The starting design was a 93-residue minibinder posed against an Enterobacteriaceae protein of the DUF4127 family, or possibly one domain of it.

Target sequence: MNIISIPLDIRPYNYDFLISLASMDSNISLKMPAKEILGYKKQPASHQAVDDFINSHCADSDALIISLDMYLYGGLFPARIHQMELTELIARLNKIKTLKESYPALKIYVTGATYAKI

Starting design: QDIPKLRNVPVKFEDPEALLRLFIDVIALLQQLAENRGEETGERIHEEGDYSYKIRLYRDEEKGTFVIEVELSDKKETSKNSLEIPEKDLYPQ

Backbone model:
Amino acid sequence: MNIISIPLDIRPYNYDFLISLASMDSNISLKMPAKEILGYKKQPASHQAVDDFINSHCADSDALIISLDMYLYGGLFPARIHQMELTELIARLNKIKTLKESYPALKIYVTGATYAKI
Amino acid sequence: QDIPKLRNVPVKFEDPEALLRLFIDVIALLQQLAENRGEETGERIHEEGDYSYKIRLYRDEEKGTFVIEVELSDKKETSKNSLEIPEKDLYPQ
């Protein structure tokens, strides 16, 4: 089972624990972007770097698990103070739809968009 | 560095999703913990054929930490992994 994940952030319980969890079964491969991509030098992850990671792994993966705060805003903290326009958010979400169309066998799971309910 | 006991298989070819559901359930509980920063407890249990998992998120009052425990079982073996999460780690650094 090959899983790729875009985590909420690089804090140990959101990143390192998932790696430890995957080690419980040798038939699981978990891939996440390197921490340097997700939060290196205290900057939010760029959309391009996250997209490059996803696009480079989708063909060989069974599942993709996406935290929307990281995908849309570059992390939980940036998500709380974001200034993105609605059209930009819709364009990001449409990329997930395109992935599903391009890789019909890939299972895509999306978590954590509670900030957008206002 | 002893890794918890491992099962020698994906659960079943016709039902390959149990571990994926485990990851989704763990991520969902940790998302709630990160958003609510407080008195978060929770339990998720899934049983499917010979395979089961149990996830517990609770507060250790003596240490002032949160603990997430993941238990993975088949009929022969149980594997367990846990992490202590200091309350300070719930805040951005």

The binder's first helix lay along a largely hydrophobic surface. Its Leu19, Leu20, Phe23, Ile24 and Ile27 covered target residues including Leu21, Ile28, Ile65 and Tyr109, while its Glu17 paired with target Lys107 and its Gln31 hydrogen-bonded to target Asp69. Beside the helix, the binder's third and fourth strands rested on target Tyr13, Phe17, Leu21 and Met24. All structures and binding changes described here were computed, and none was measured.

Applied to the starting design, L83I was predicted to favor binding. Leu83, on the binder's fourth strand, had packed against target Tyr13 and Phe17. Isoleucine kept both and also reached target Pro12. Its branching near the backbone suits a strand and may have fitted this patch more closely. This design became the running best.

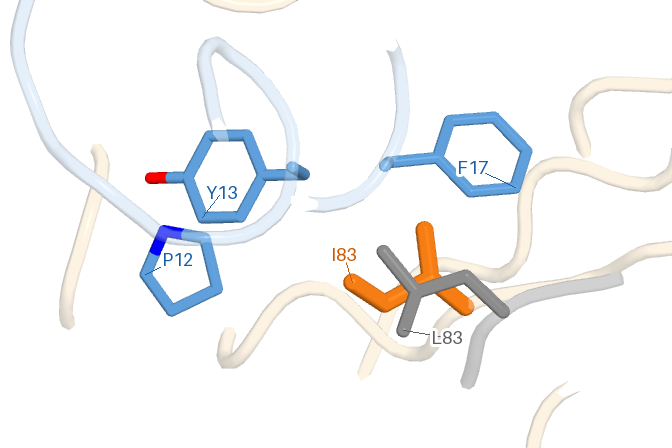
L83I beside target Pro12, Tyr13 and Phe17, with the old side chain in gray, the new one in orange and target residues in blue. Dashes in these pictures mark polar contacts in a single prediction; the discussion ignores those that don't recur across predictions.

The binder next received L6Y/I24V/A28L, and the predicted outcome was a decline in binding. In the helix, Val24 added target Ile65 and Tyr115 to the Tyr109 contact made by isoleucine, and Leu28 reached target Thr114, where alanine had had no partner. Loop position 6 made no steady contact as either residue. Binder Val70 and Ile83 lost target Phe17 and Pro12, respectively, but no single edit could be blamed.

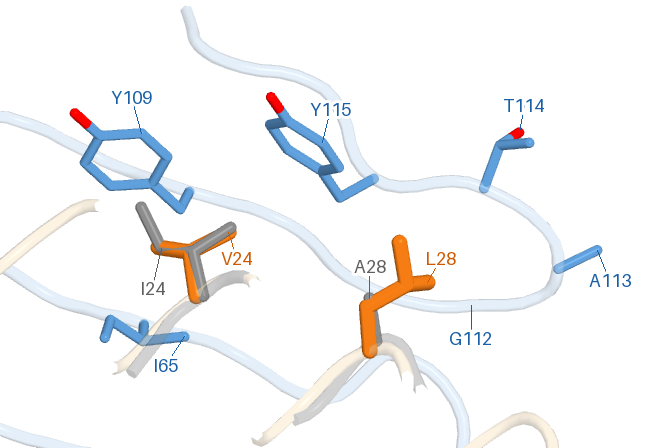
I24V/A28L near target Ile65, Tyr109, Thr114 and Tyr115.

Predicted binding after E17T was worse than that of the running best. Glu17, early in the binder's helix, had formed a salt bridge with target Lys107, whereas the short, uncharged threonine only grazed Lys107 and Met1. The loss of this charge pair was the likely cost.

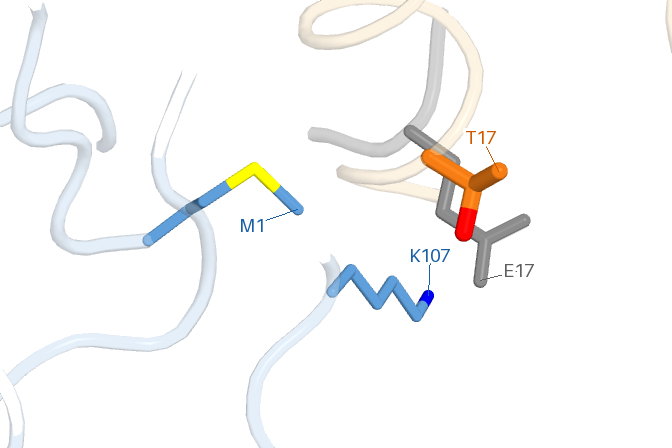
E17T with target Met1 and Lys107.

For P16E/V26T/I68L, the model indicated impaired binding. Glu16 lay against target Met1 as proline had, and Leu68, on the third strand, preserved the contact with target Phe17. In the helix, Thr26 kept target Leu21 but lost valine's contact with Phe17. These modest differences did not identify the edit responsible.

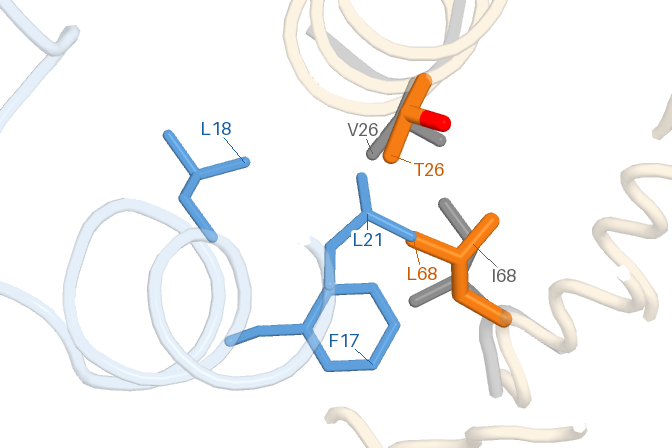
V26T/I68L beside target Phe17, Leu18 and Leu21.

Applied to the running best, Q31G was predicted to disfavor binding strongly. Gln31, late in the helix, had packed against target Leu8 and Gly112 and hydrogen-bonded to Asp69. Glycine retained none of this. The edit probably removed a polar anchor, and glycine's flexibility may also have weakened the helix.

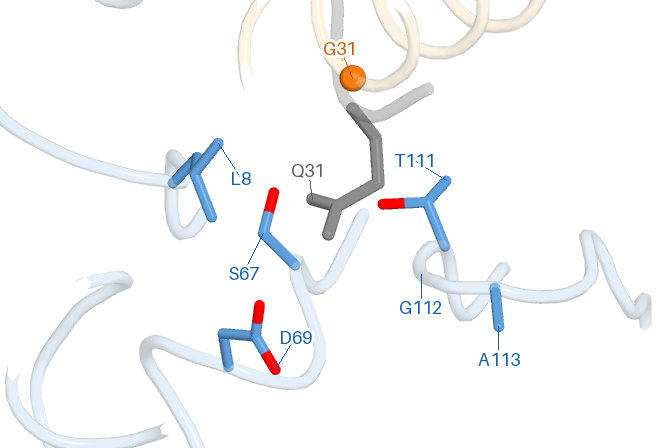
Q31G near target Leu8, Asp69 and Gly112.

Another design carried L6Y/N8K/R21V, for which the computed outcome was a decline in binding. None of these binder positions had held the target steadily, and afterward only Tyr6 brushed it, at Ser20. The binder's strands again loosened their hold on target Phe17 and Pro12, but contacts at the edited sites offered no explanation.

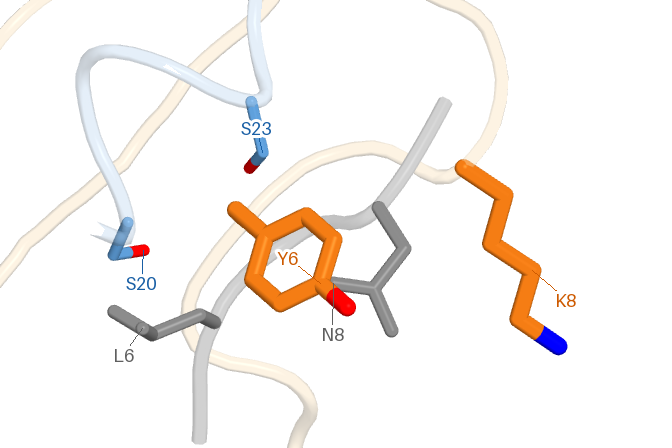
L6Y/N8K near target Ser20 and Ser23, with the old binder laid onto the new pose.

Modelled binding after F13A/I24V/V26T was better than that of the running best. Binder Phe13, at the start of the helix, had made a backbone hydrogen bond to target Asp25, while alanine had no steady contact. Val24 again spanned target Ile65, Tyr109 and Tyr115, and Thr26 touched Leu21 without Phe17. The pose shifted, bringing binder Tyr51 into a hydrogen bond with Asp25 and binder Ser79 against target Met24.

Both I24V and V26T had appeared in unfavorable combinations, which suggested a role for removing the bulky ring at position 13, although this design did not isolate it. All three edits were carried forward.

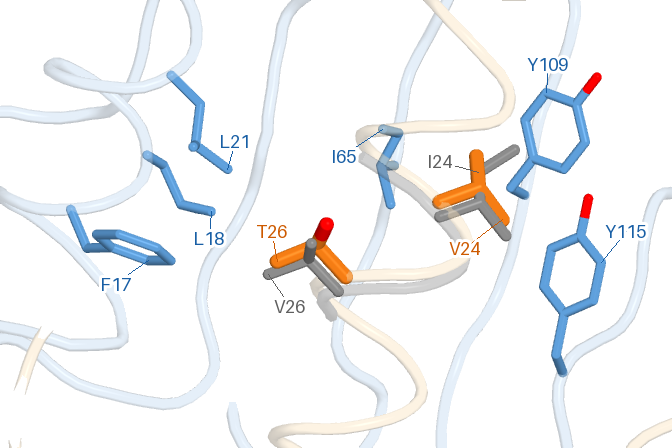
I24V/V26T among target Phe17, Leu21, Ile65, Tyr109 and Tyr115.

The prediction for L6F/F23Y/Q31R was greatly impaired binding. Binder Phe23 had sat among target Ile3, Leu21, Ala22 and Ile28. Tyrosine occupied much the same pocket and hydrogen-bonded to the backbone of Leu18 and Ala22. Arg31 exchanged glutamine's hydrogen bonds to target Ser67 and Asp69 for a salt bridge with Asp69, and Phe6 lost leucine's faint contact with target Val110. The pose moved, and the new polar interactions may not have repaid the cost of burying a hydroxyl and a charge.

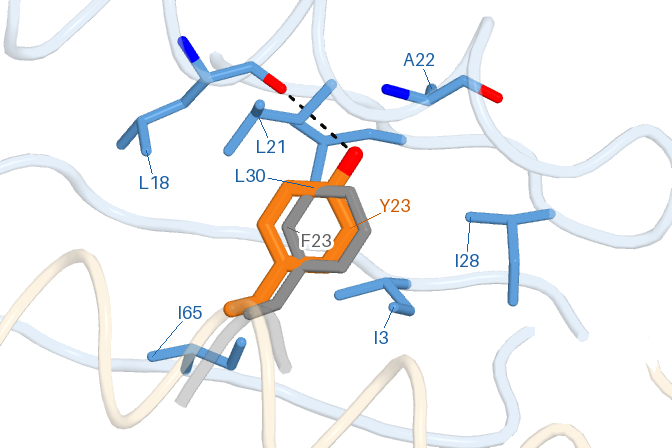
F23Y among target Ile3, Leu18, Leu21, Ala22 and Ile28.

Applied to the running best, V11I/N81S/S82K was expected to disfavor binding strongly. Ile11, in the binder's opening loop, gained packing and a backbone hydrogen bond with target Met24. On the fourth strand, Ser81 lost asparagine's contact with Met24, and Lys82 lost serine's slight touch on target Phe17. In the shifted pose, binder Leu19 and Phe23 both left target Ile28, a disruption of the hydrophobic center that may have outweighed the gain in the loop.

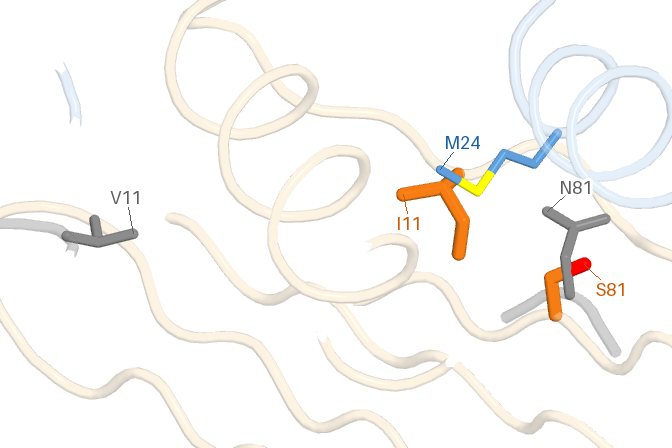
V11I/N81S around target Met24, with the old binder laid onto the new pose.

The binder was then given E35R/S79A/Q93E, and the predicted result was a large decline in binding. Glu35, at the end of the helix, had lain close to the like-charged target Asp69, and arginine turned that apparent repulsion into a salt bridge. Ala79 stayed on target Met24, and the terminal Glu93 just reached target Phe77. However, the pose shifted, and binder Leu72 and Ile83 lost target Met24 and Pro12, respectively. Better local charge pairing was not enough in this combination.

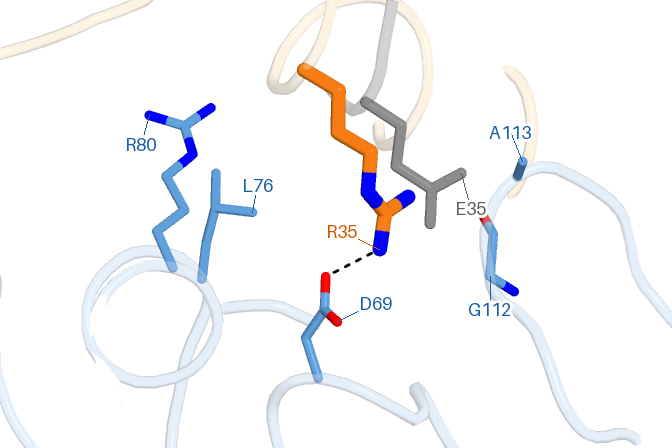
E35R near target Asp69, Arg80, Gly112 and Ala113.

Computed binding after L6Y alone was far worse than that of the running best. Leu6 had made only glancing contact with the target, and tyrosine made no steady contact. The pose changed, separating binder Tyr51 from target Asp25 and binder Ser79 from target Met24. The larger ring may have acted indirectly through the opening loop, which would be consistent with the earlier declines in designs with an aromatic residue here.

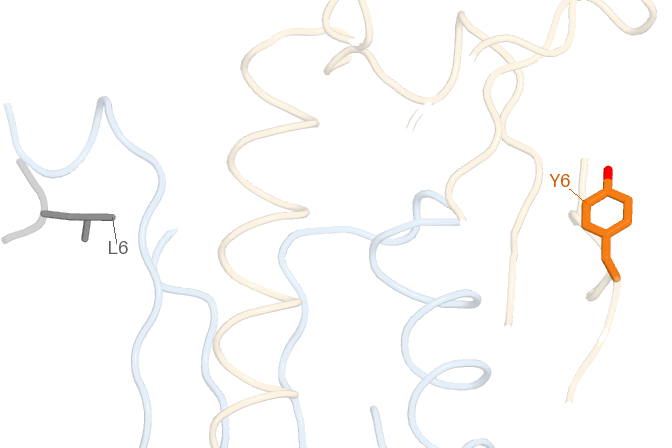
L6Y with the old binder laid onto the new pose and no target residue close enough to be drawn.

For L20F/Q31N/N81H, the model indicated severely impaired binding. Phe20 kept the helix's contacts with target Met1, Ile3 and Ala63 but traded Tyr109 for Ile65. The shorter Asn31 hydrogen-bonded to target Thr111 in place of Ser67 and Asp69, and His81 lost target Met24. The pose also shifted. Losing the Asp69 bond echoed Q31G, but the other edits could have contributed as well.

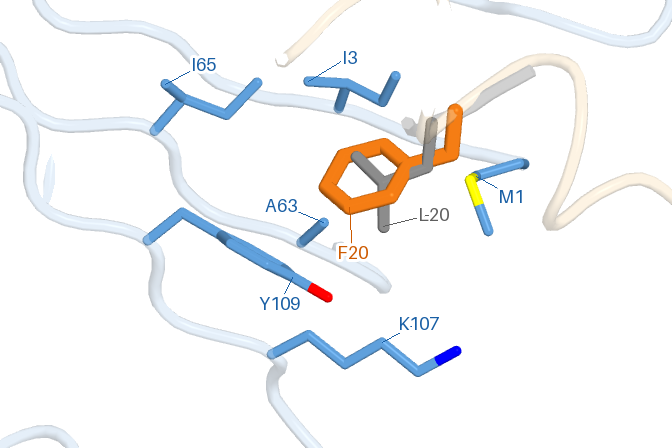
L20F among target Met1, Ile3, Ala63, Ile65 and Tyr109.

Applied to the running best, Q1I/F23Y/Q93W was predicted to disfavor binding. Both ends of the binder gained packing that the glutamines had lacked, Ile1 on target Pro12 and Trp93 on target Phe77 and Arg80. Tyr23 again bonded to the backbone of target Leu18 and Ala22. This second decline with tyrosine suggested that the greasy pocket preferred phenylalanine, although F23Y was not tested alone.

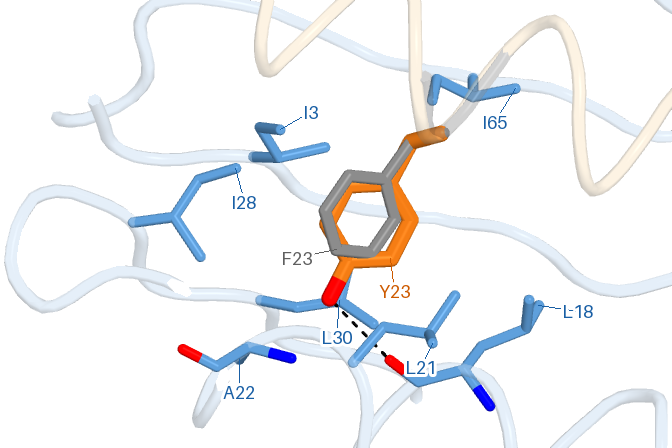
F23Y beside target Leu18, Ala22, Ile28 and Leu30.

The single edit P16E was made next, and the predicted outcome was an improvement in binding. Pro16, near the start of the helix, no longer touched the target steadily in the running best, whereas glutamate packed against target Met1. The pose shifted, and the opening loop engaged: binder Lys5 met target Ser26, Val11 met target Asn27, and Leu6 formed a backbone hydrogen bond with target Met24.

Replacing the rigid proline may have let the helix and loop settle together. The edit had earlier been part of an unfavorable combination on a different background, but here it was carried forward.

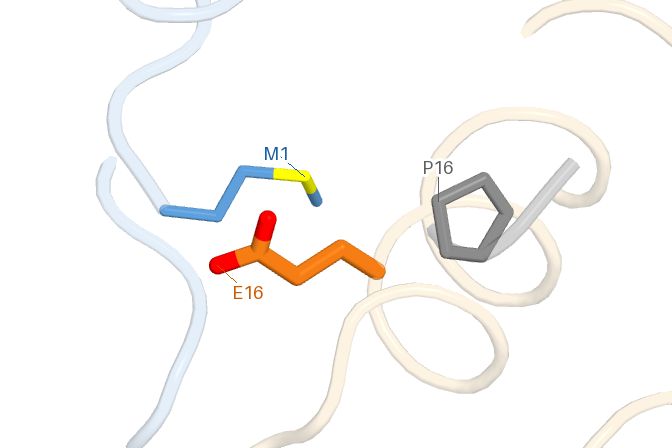
P16E beside target Met1, with the old binder laid onto the new pose.

Predicted binding after D2N/V9S/V11I was far worse than that of the running best. All three edits lay in the opening loop. Position 2 stayed clear of the target, Ser9 exchanged a faint contact with target Asn27 for a backbone hydrogen bond with Met24, and Ile11 lost valine's packing on Asn27. Binder Lys5 and Leu6 also released their partners, so the loop appeared to have adopted a less favorable arrangement.

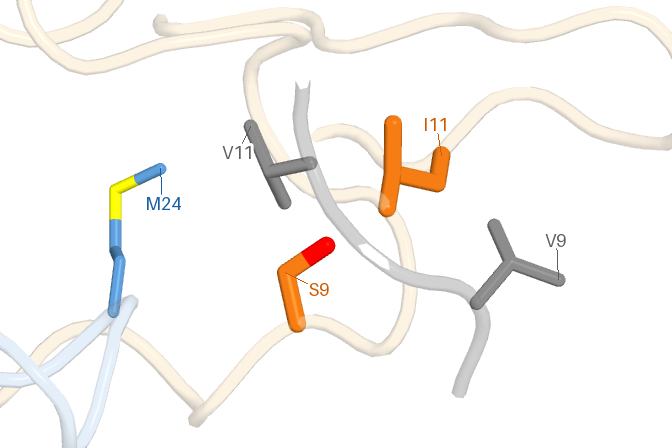
V9S/V11I near target Met24, with the old binder laid onto the new pose.

The model's estimate for N81A was essentially unaltered binding. Asn81 had hydrogen-bonded to the backbone of target Ser20 and packed on Met24. Alanine gave up the bond but touched both Met24 and Phe17. Either the hydrogen bond contributed little or the new packing offset its loss. The running best kept asparagine.

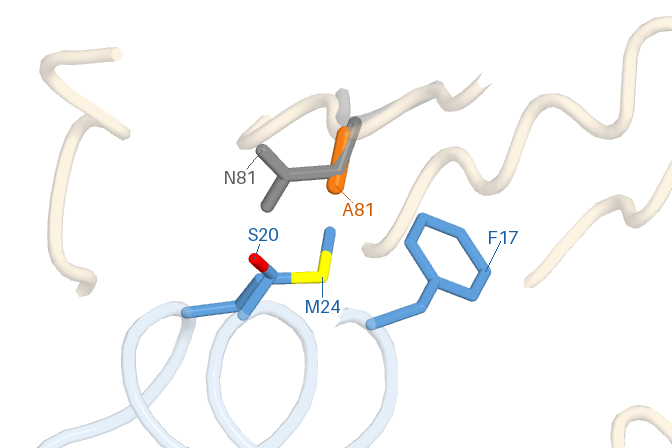
N81A with target Phe17, Ser20 and Met24.

Applied to the running best, L19V was predicted to disfavor binding strongly. Binder Leu19 had spanned target Asp25 and Ile28, but valine reached only Ile28. Binder Val11, Tyr51 and Asn81 also lost packing on target Asn27, Asp25 and Met24, respectively. Leucine's length probably supported this whole region, and valine is also less well suited to a helix.

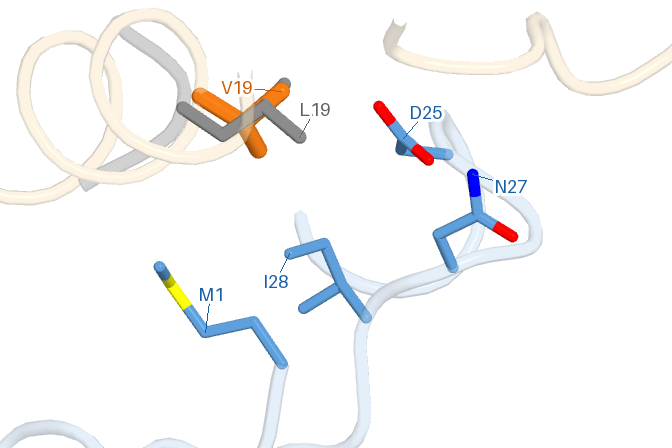
L19V near target Asp25, Asn27 and Ile28.

The reversion A13F was then made, and the computed outcome was a large decline in binding. Phe13 regained its backbone hydrogen bond to target Asp25, but binder Lys5, Leu6 and Val11 lost their contacts with target Ser26, Met24 and Asn27. The ring seemed to interfere with the placement of the loop. On this background, alanine was clearly preferred despite having no steady target contact itself.

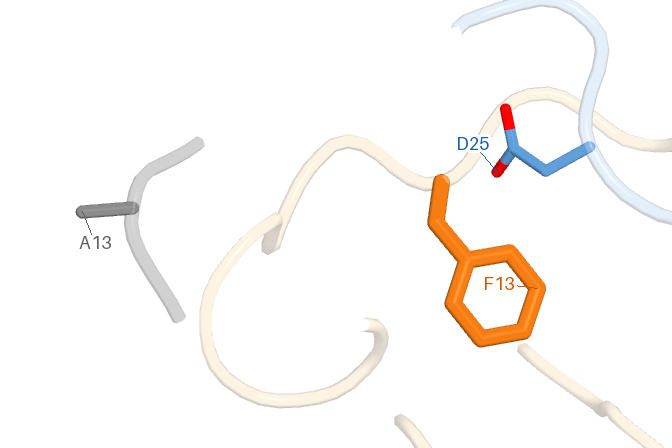
A13F beside target Asp25, with the old binder laid onto the new pose.

The best design overall carried F13A/P16E/I24V/V26T/L83I. It was predicted to bind far better than the starting design, and its interface was modelled with confidence.

Final design: QDIPKLRNVPVKAEDEEALLRLFVDTIALLQQLAENRGEETGERIHEEGDYSYKIRLYRDEEKGTFVIEVELSDKKETSKNSIEIPEKDLYPQ

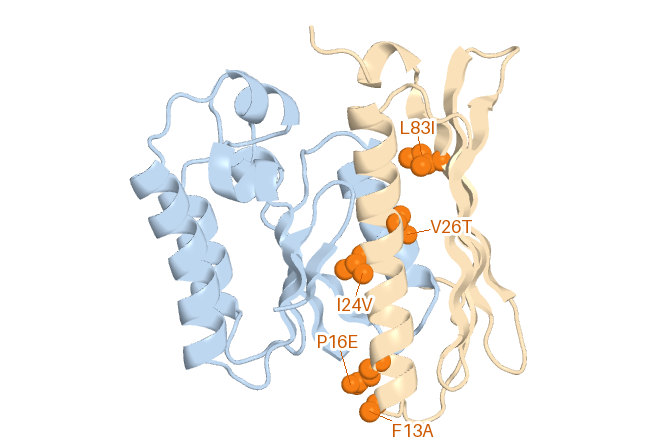
The final complex, with the target in pale blue, the binder in pale orange and side chains that differ from the start as orange spheres.

Taken together, the predictions favored a helix presenting Leu19, Leu20, Phe23, Val24 and Ile27 to the hydrophobic surface around target Ile3, Leu21, Ile28, Ile65 and Tyr109. Support was most direct for leucine's reach at position 19, while the preferences at 20, 23 and 24 rested on combined edits and position 27 was never varied. Long polar side chains suited the flanks, with binder Glu17 pairing with target Lys107 and Lys117 and binder Gln31 bonding to target Asp69. On the strands, isoleucine at 83 was favored against target Pro12, Tyr13 and Phe17, and position 81 accepted asparagine or alanine.

The predictions also favored a small residue at binder position 13 and glutamate at 16, a pairing that accompanied the opening loop's contacts with target Met24, Ser26 and Asn27. They argued against aromatic bulk at 6 or 13 and against shortening the side chains at 17, 19 or 31, and less directly against a hydroxyl at 23 or isoleucine at 11. Added salt bridges and terminal contacts did not rescue the designs that carried them, so a new contact was best judged alongside its effect on the rest of the pose.